Side-chain swaps in an antibody Fv designed against 7,8-dihydroneopterin aldolase

The target was 7,8-dihydroneopterin aldolase from Saprospirales: MKTRVSIQGLKFFAYHGFYDEERKKGNDFTCDVEVELKSFDSLDDNIYDTVNYEDIYTIVQDEMQQTKKLIETVAYCIMTRIRELENVTAATVKIKKHNPPINGKVEQAVVEMKF

The starting Fv, numbered sequentially along each chain (H: heavy, L: light, with target residues unprefixed), was: VH: QVQLPESGPRLVKPSETLSLTCSVSGESVGRPGNAWTWIRQHPGKGLEWIGNIDDTGKTDYSPSLKTRLTISIDTSKNQFYLRLNSATAADTAVYYCARLGIHNYKGILFRIPLNVWGQGTTVTVSS VL: DIVMTQSPLSLPVTPGEPASISCRSSQSLVSGLLVSQLDWYLQKPGQSPQLLIYLEYIRRSGVPDRFSGSGSGTYFTLKISRVEAEDVGVYYCMQDVQLPPTFGQGTKVEIK

Structure prediction before any mutation:
């Protein structure tokens, strides 16, 4: 049996952006994380077999406060820290930048990274 | 959890082949996303990367050792191997196996640092 | 090959005081994701190296917060805010931005 745990809709105001004015003004971001765990072969409630979603939230919060020029860099840093978590076999990280500085009517730009 | 004990002869005669085995437990070497790595440390000196191999058998070798070096993998035994031909006294070192993570994003490979190391095995090349 | 140069090579310390180790690379360690691929390892006496910090500043899970990493694309610093007796050993920086990965010479930290 494969178990997936997700934490969705993590909202941050942060300063990631390629352009200088972006890094001064900031923008709204939404993050989603999905994690796949090793199979559970026991019926016992074993805390070591379960990813602590508070740890995932802390990782995302920490990295969203580390201003980067590329959203991909933020996703990469989050992903490398998630890979350190015990029992994680796969993960997907999505970072959504609202109202991106693009000509045209665009609600959000999305970066998705997975392993 | 993941463990990487090294094994093999501790004494090698000059001109002979230095051969080591890394036995992996807690994770399959056939699983993608890792580069299984050899690193050595000469007496009283620092660390030197030797090479790595992934689950598909693709290798990267140190340029200084490339002509003498073979790294191989056996997924059925969950092991990977170091073979260094024509040993000299300069090959005397502690040899470590280690796990390096590999991440692929849109065709670009990024490495995740050496987060699991074996205990090391001393190999002496002596005439 | 990227040459990694550490300073100092020997660092006697007094417990409770800060310590700082620098590492200079012959080329930029900034990857295509604009992150420096600079790692720090500690090899305690009689042990295998253990990862302390990766991607310049990220502490490995379980590493005490008295360790911090910082730097630019070619100059990097590991700081220990208050040295403890268990912090003795040899510290290595390593780059993995291009093959072959290369290590600094090591900095031996010992109690004076």

All structures and outcomes described here came from computational prediction, and none was measured.

1. The swap L:L34E, in CDR-L1, was predicted to be deleterious relative to the starting design. Leucine had rested against the target loop residues K69 and L70. Glutamate lay against K68, K69 and T73 and hydrogen-bonded to the backbone of K69 and L70. These polar gains may not have repaid the loss of hydrophobic packing on L70, and the start remained the current lead.

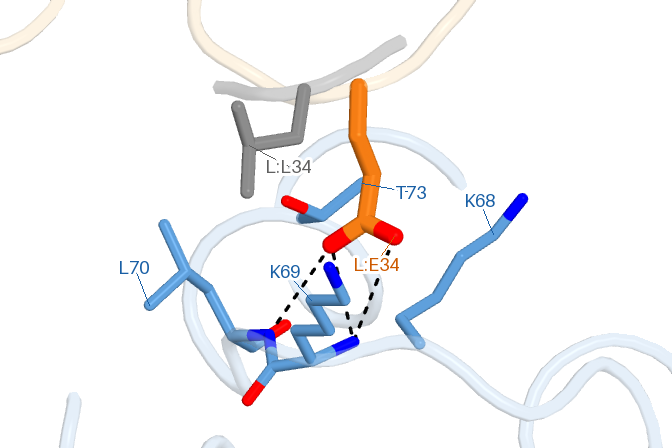
L:L34E beside K68, K69, L70 and T73, with the old side chain gray, the new one orange and target residues blue. Dashes in these pictures mark polar contacts in a single prediction; the text follows the consensus of the predictions, so the two can differ.

2. Combining H:Y105N, H:F110I, L:L34F and L:Y54F had a strongly negative predicted effect. The variant could not be placed reliably on the target. Previously, H:Y105 had packed against E72 and M113, H:F110 against Y76, and L:L34 against K69 and L70, while L:Y54 had hydrogen-bonded to E84. Removing two rings and a hydroxyl plausibly weakened several patches at once.

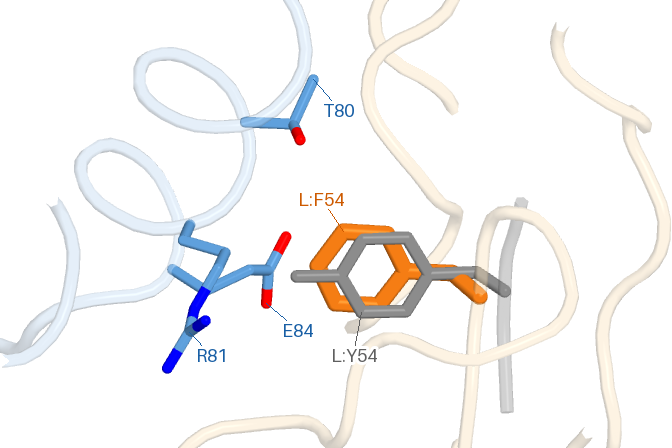
L:Y54F with target residues T80, R81 and E84.

3. On its own, H:F110Y in CDR-H3 was predicted to be neutral. Either ring packed against the helical residue Y76, so the added hydroxyl apparently contributed little. The swap was not retained.

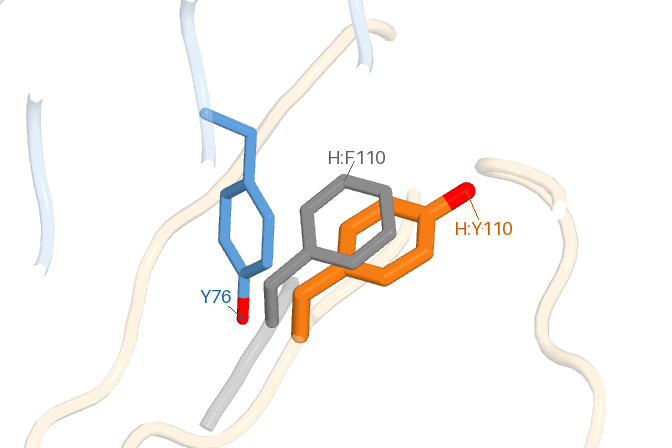
H:F110Y next to target Y76.

4. The pair H:H103D and L:L33S was computed to be highly unfavorable, and no dependable binding geometry emerged. Histidine had lain against Y76, M79 and M113, while leucine had contacted E72 and Y76 and made a backbone hydrogen bond to T73. Small polar side chains probably suited this largely hydrophobic surface poorly, although their separate effects were unresolved.

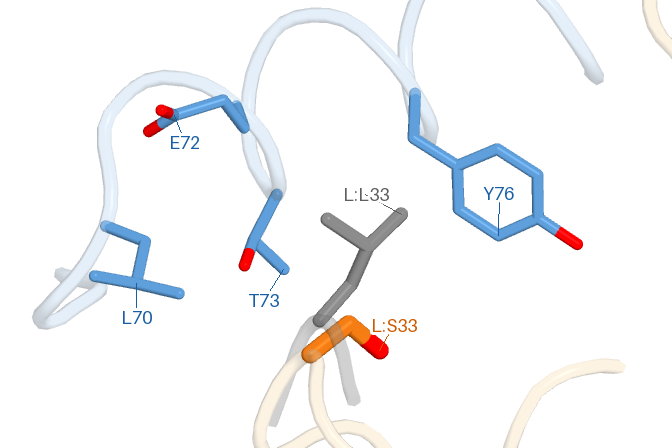
L:L33S, overlaid on the earlier pose, with L70, E72, T73 and Y76.

5. For L:Y57V, in CDR-L2, the predicted effect was strongly negative. Tyrosine had hydrogen-bonded to E63 and K68 and packed against Q66, whereas the valine variant had no well-defined placement. A short, nonpolar side chain presumably could neither reach nor satisfy this polar cluster.

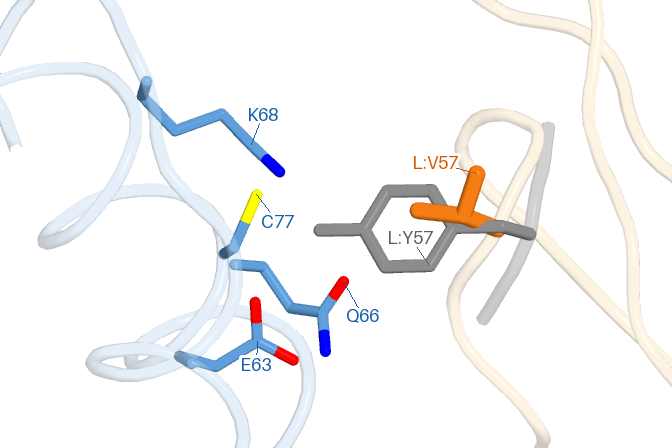
L:Y57V among E63, Q66, K68 and C77.

6. Together, H:G33N, H:G101Y, H:H103F and L:L29V were predicted to be beneficial, and this variant became the current lead. H:Y101 packed against R83, which glycine had only grazed. H:F103 kept the contacts with Y76, M79 and M113, and its less polar ring may have matched them better. Position H:33 lost its backbone hydrogen bond to R83, H:I112 lost its packing there, and L:29 made no persistent contact in either form. No single swap could be credited.

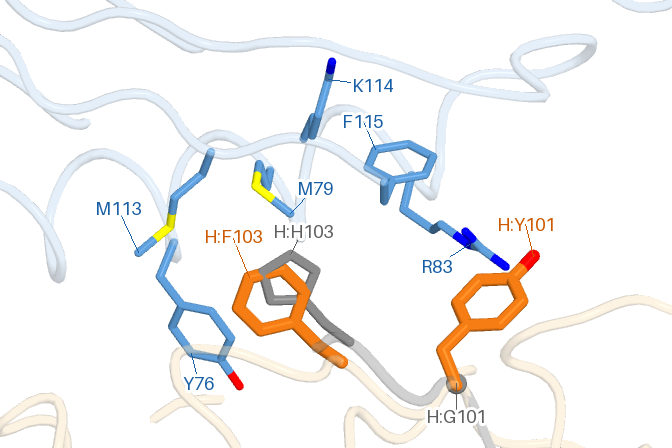
H:H103F and H:G101Y with Y76, M79, R83 and M113.

7. The CDR-H1 swap H:R31A was computed to be neutral and was set aside. It removed a positive charge near R83, but H:R99 then approached that same arginine, perhaps replacing one repulsion with another. Alanine made no lasting contact, and new packing of H:Y101 against F115 brought no net gain.

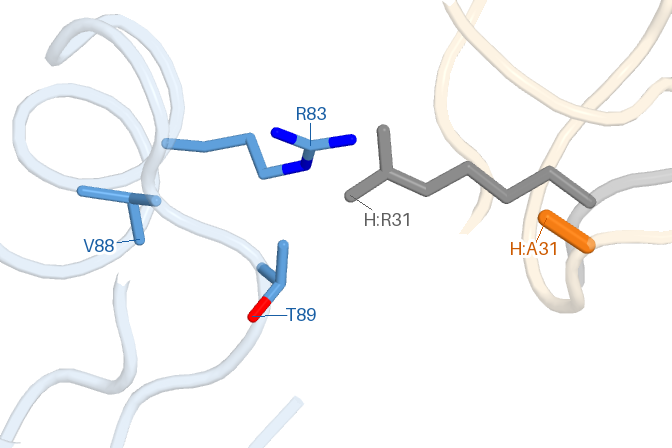
H:R31A with R83, V88 and T89.

8. Introducing H:I112L with the framework swap L:Y54W left the prediction essentially unchanged. The Fv shifted, and tryptophan packed against Y76 and C77, giving up the tyrosine's hydrogen bonds to T80 and E84. H:L112 stayed on T80 and added a backbone hydrogen bond to Y76. Gains by CDR-H1 at R83 may have balanced losses by CDR-L1 at L70, T73 and Y76. Neither swap was kept.

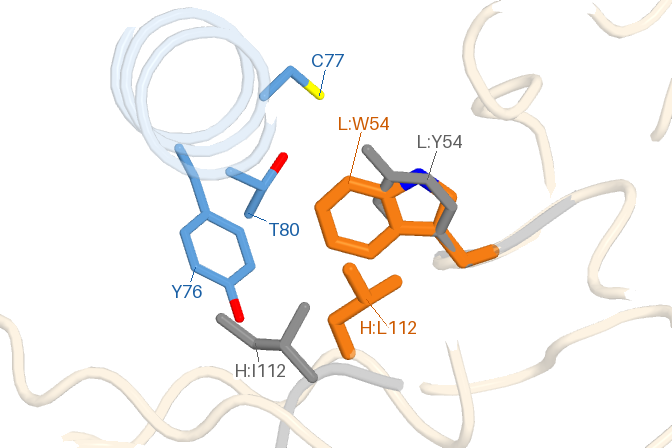
L:Y54W and H:I112L with Y76, C77 and T80, the old binder overlaid on the new pose.

9. A variant carrying H:F103V, H:R111A, L:L33I and L:Y57H was predicted to be severely deleterious, and its position on the target was uncertain. H:R111 had only brushed Y76, whereas H:F103 and L:L33 had packed against it. Reduced hydrophobic coverage at H:103 and a shorter reach from L:57 toward E63 and K68 were plausible causes, though neither was isolated.

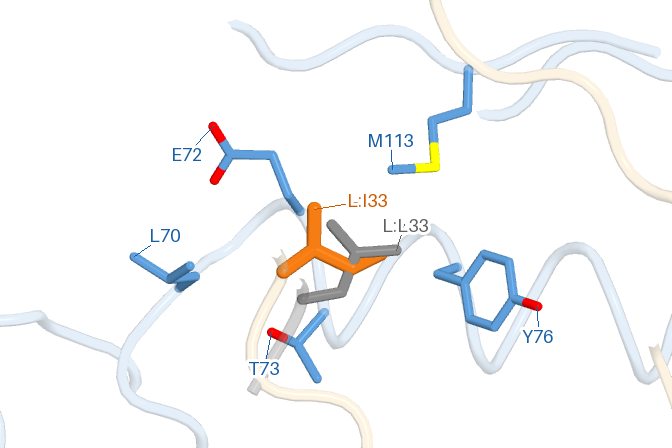
L:L33I with L70, E72, T73, Y76 and M113.

10. The predicted effect of H:Y101D with L:Y57N was negative. Aspartate remained against R83 and formed a salt bridge with it, but asparagine lost the tyrosine's contacts with E63, Q66 and K68. This was consistent with a need for length at L:57, although the aspartate may also have carried a cost.

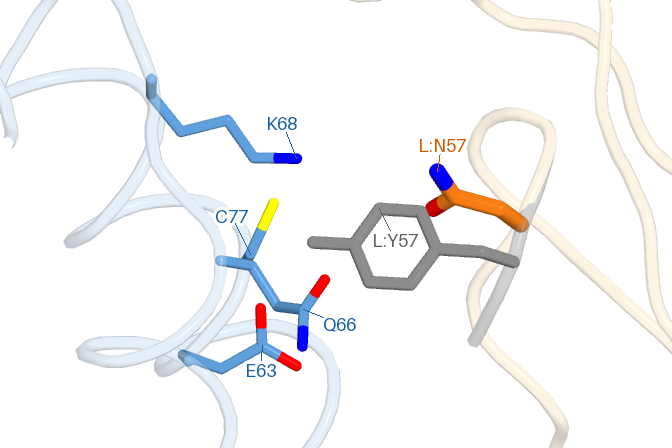
L:Y57N with E63, Q66, K68 and C77.

11. The reversions H:Y101G and L:V29L were computed to be unfavorable. Glycine scarcely reached R83, although H:N33 gained a backbone hydrogen bond to it. Because L:29 again had no stable target contact, lost tyrosine packing on R83 was the likelier explanation.

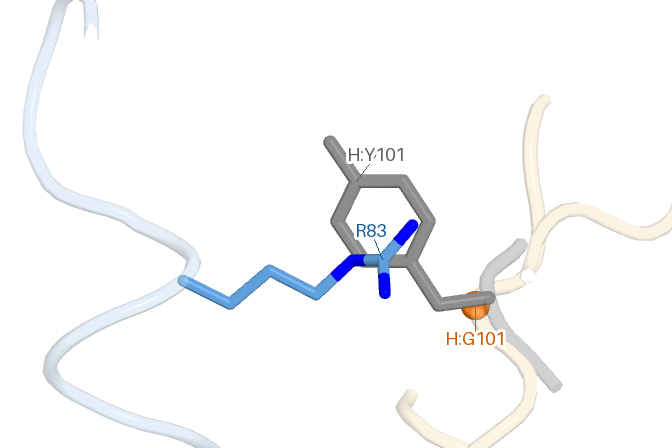
H:Y101G beside target R83.

12. In CDR-H3, H:I102T was predicted to be beneficial and entered the current lead. Neither residue contacted the target consistently, and H:F110 lost its packing against Y76. The contacts did not explain the improvement.

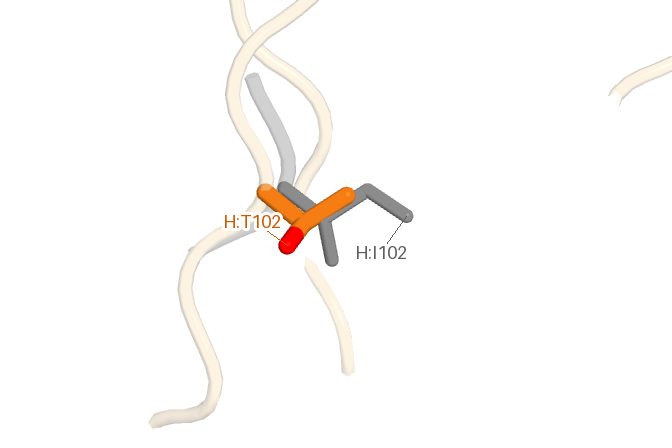
H:I102T, with no target residue close enough to be drawn.

13. Pairing H:N33E with H:Y101D had a large negative predicted effect. Glutamate packed against R83 and aspartate formed a salt bridge with it, while H:I112 lost its packing on Y76. Both variants containing H:D101 thus fell behind despite that bridge. Stripping water from carboxylates is costly, and an aromatic ring may have been the better partner for this arginine.

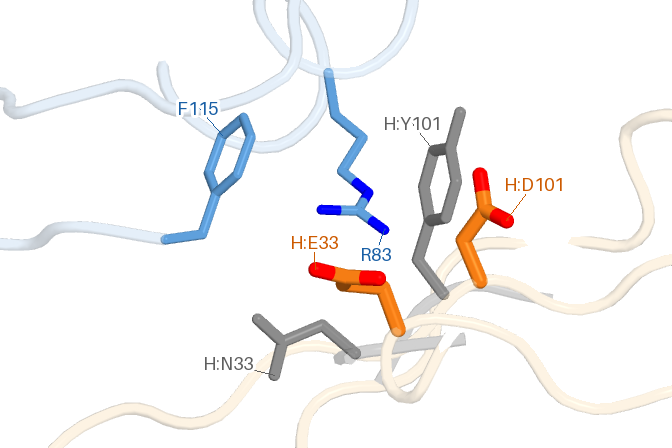
H:Y101D and H:N33E with R83 and F115.

14. The combination of H:F110Y and L:Y57R was computed to be favorable and became the current lead. L:R57 formed a salt bridge with E63 and a hydrogen bond to Q66, at the price of lying near the positive K68. H:Y110 restored packing on Y76, and R83 gained a hydrogen bond with the H:T102 backbone while losing one with H:N34. The earlier neutrality of H:F110Y pointed toward the arginine, but that comparison had used a different background.

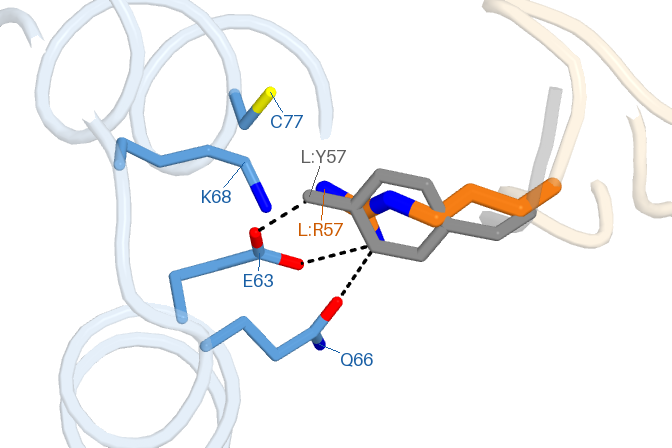
L:Y57R with E63, Q66, K68 and C77.

15. Applied together, H:Y110W, L:Y54Q, L:R57Y and L:R60H were predicted to be deleterious. The salt bridges from L:R57 to E63 and from L:R60 to E84 both disappeared, and the Fv shifted. Glutamine bonded to Y76 in place of the tyrosine's contacts with T80 and E84, while tryptophan still packed on Y76. Loss of the two charge pairs offered a reasonable, unproven explanation.

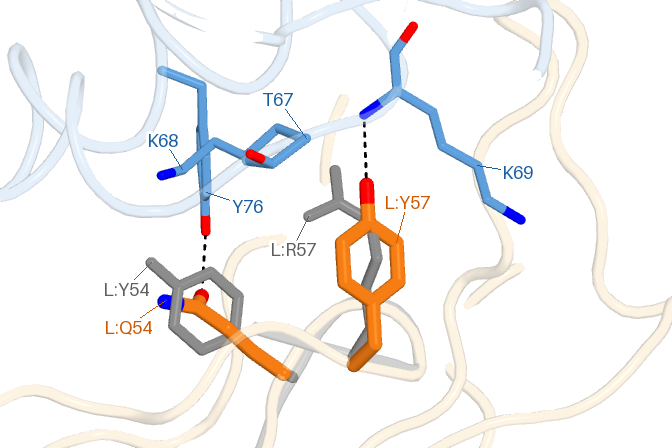
L:R57Y and L:Y54Q with T67, K68, K69 and Y76, the old binder overlaid on the new pose.

16. The swaps H:F103R and H:Y105N were computed to be strongly unfavorable, leaving no trustworthy model of the complex. The two rings had covered E72, Y76, M79 and M113 between them. A charged side chain and a small amide were probably poor substitutes over the methionines.

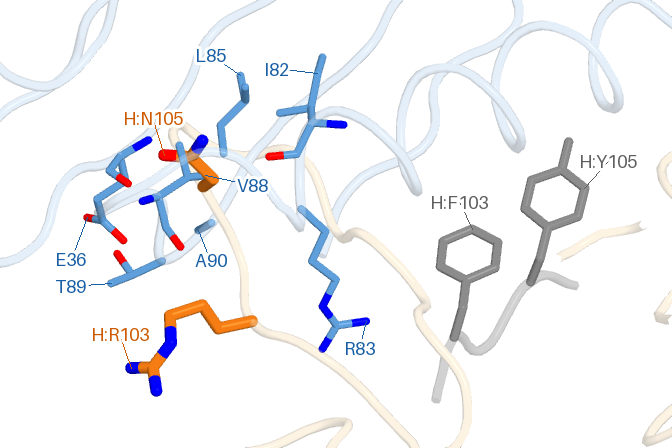
H:F103R and H:Y105N, overlaid on the earlier pose, with target residues including E36, I82, R83 and V88.

17. With H:Y101G, H:T102S, H:Y110R and L:S61N, the predicted effect was sharply negative, and the current lead stood. R83 lost the H:101 ring and the H:102 backbone hydrogen bond. H:R110 still lay against Y76, but H:F103 no longer packed on M79, nor H:I112 on Y76. New hydrogen bonds, including one from the L:N61 backbone to E84, apparently failed to offset this loosening of CDR-H3.

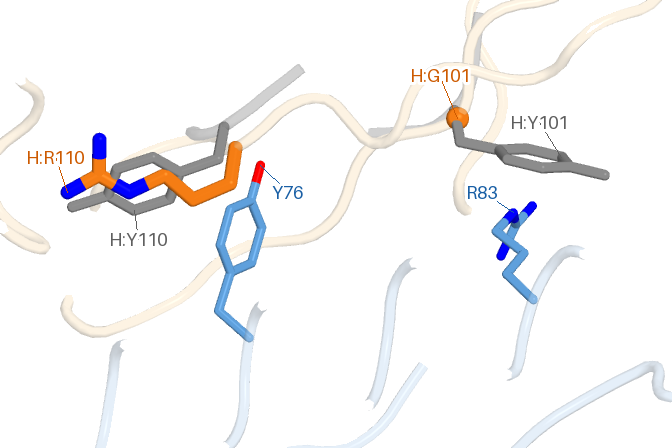
H:Y101G and H:Y110R with Y76 and R83.

The best design overall was variant 14, which carried H:G33N, H:G101Y, H:I102T, H:H103F, H:F110Y, L:L29V and L:Y57R. It was computed to be far more favorable than the start, and its interface was predicted with confidence. Its sequence was: VH: QVQLPESGPRLVKPSETLSLTCSVSGESVGRPNNAWTWIRQHPGKGLEWIGNIDDTGKTDYSPSLKTRLTISIDTSKNQFYLRLNSATAADTAVYYCARLYTFNYKGILYRIPLNVWGQGTTVTVSS VL: DIVMTQSPLSLPVTPGEPASISCRSSQSVVSGLLVSQLDWYLQKPGQSPQLLIYLERIRRSGVPDRFSGSGSGTYFTLKISRVEAEDVGVYYCMQDVQLPPTFGQGTKVEIK

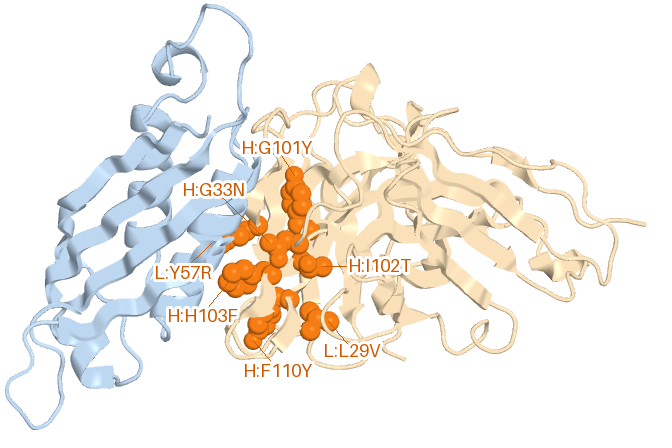
The final complex, with the target pale blue, the binder pale orange and side chains that differ from the start as orange spheres.

Taken together, the predictions favored aromatic and aliphatic coverage of the surface around Y76. H:F103 lay on Y76, M79 and M113, H:Y105 on E72 and M113, and H:Y110, H:I112 and L:L33 on Y76, with L:L34 on nearby L70. At R83 they favored a ring at H:101, accompanied by backbone hydrogen bonds from H:33 and H:102. The polar cluster of E63, Q66 and K68 appeared to need a long hydrogen-bonding residue at L:57, either tyrosine or, in the best design, arginine. That design also paired L:R60 with E84 and H:K106 with E72, though neither was tested alone. Threonine was preferred to isoleucine at H:102 for reasons that remained unclear.

The predictions tolerated alanine at H:31, and leucine at H:112 together with tryptophan at L:54. They disfavored short side chains at L:57 and glutamate at L:34. On the evidence of combined swaps, they also disfavored small or charged replacements for the CDR-H3 rings and acidic residues facing R83, even where these formed a salt bridge.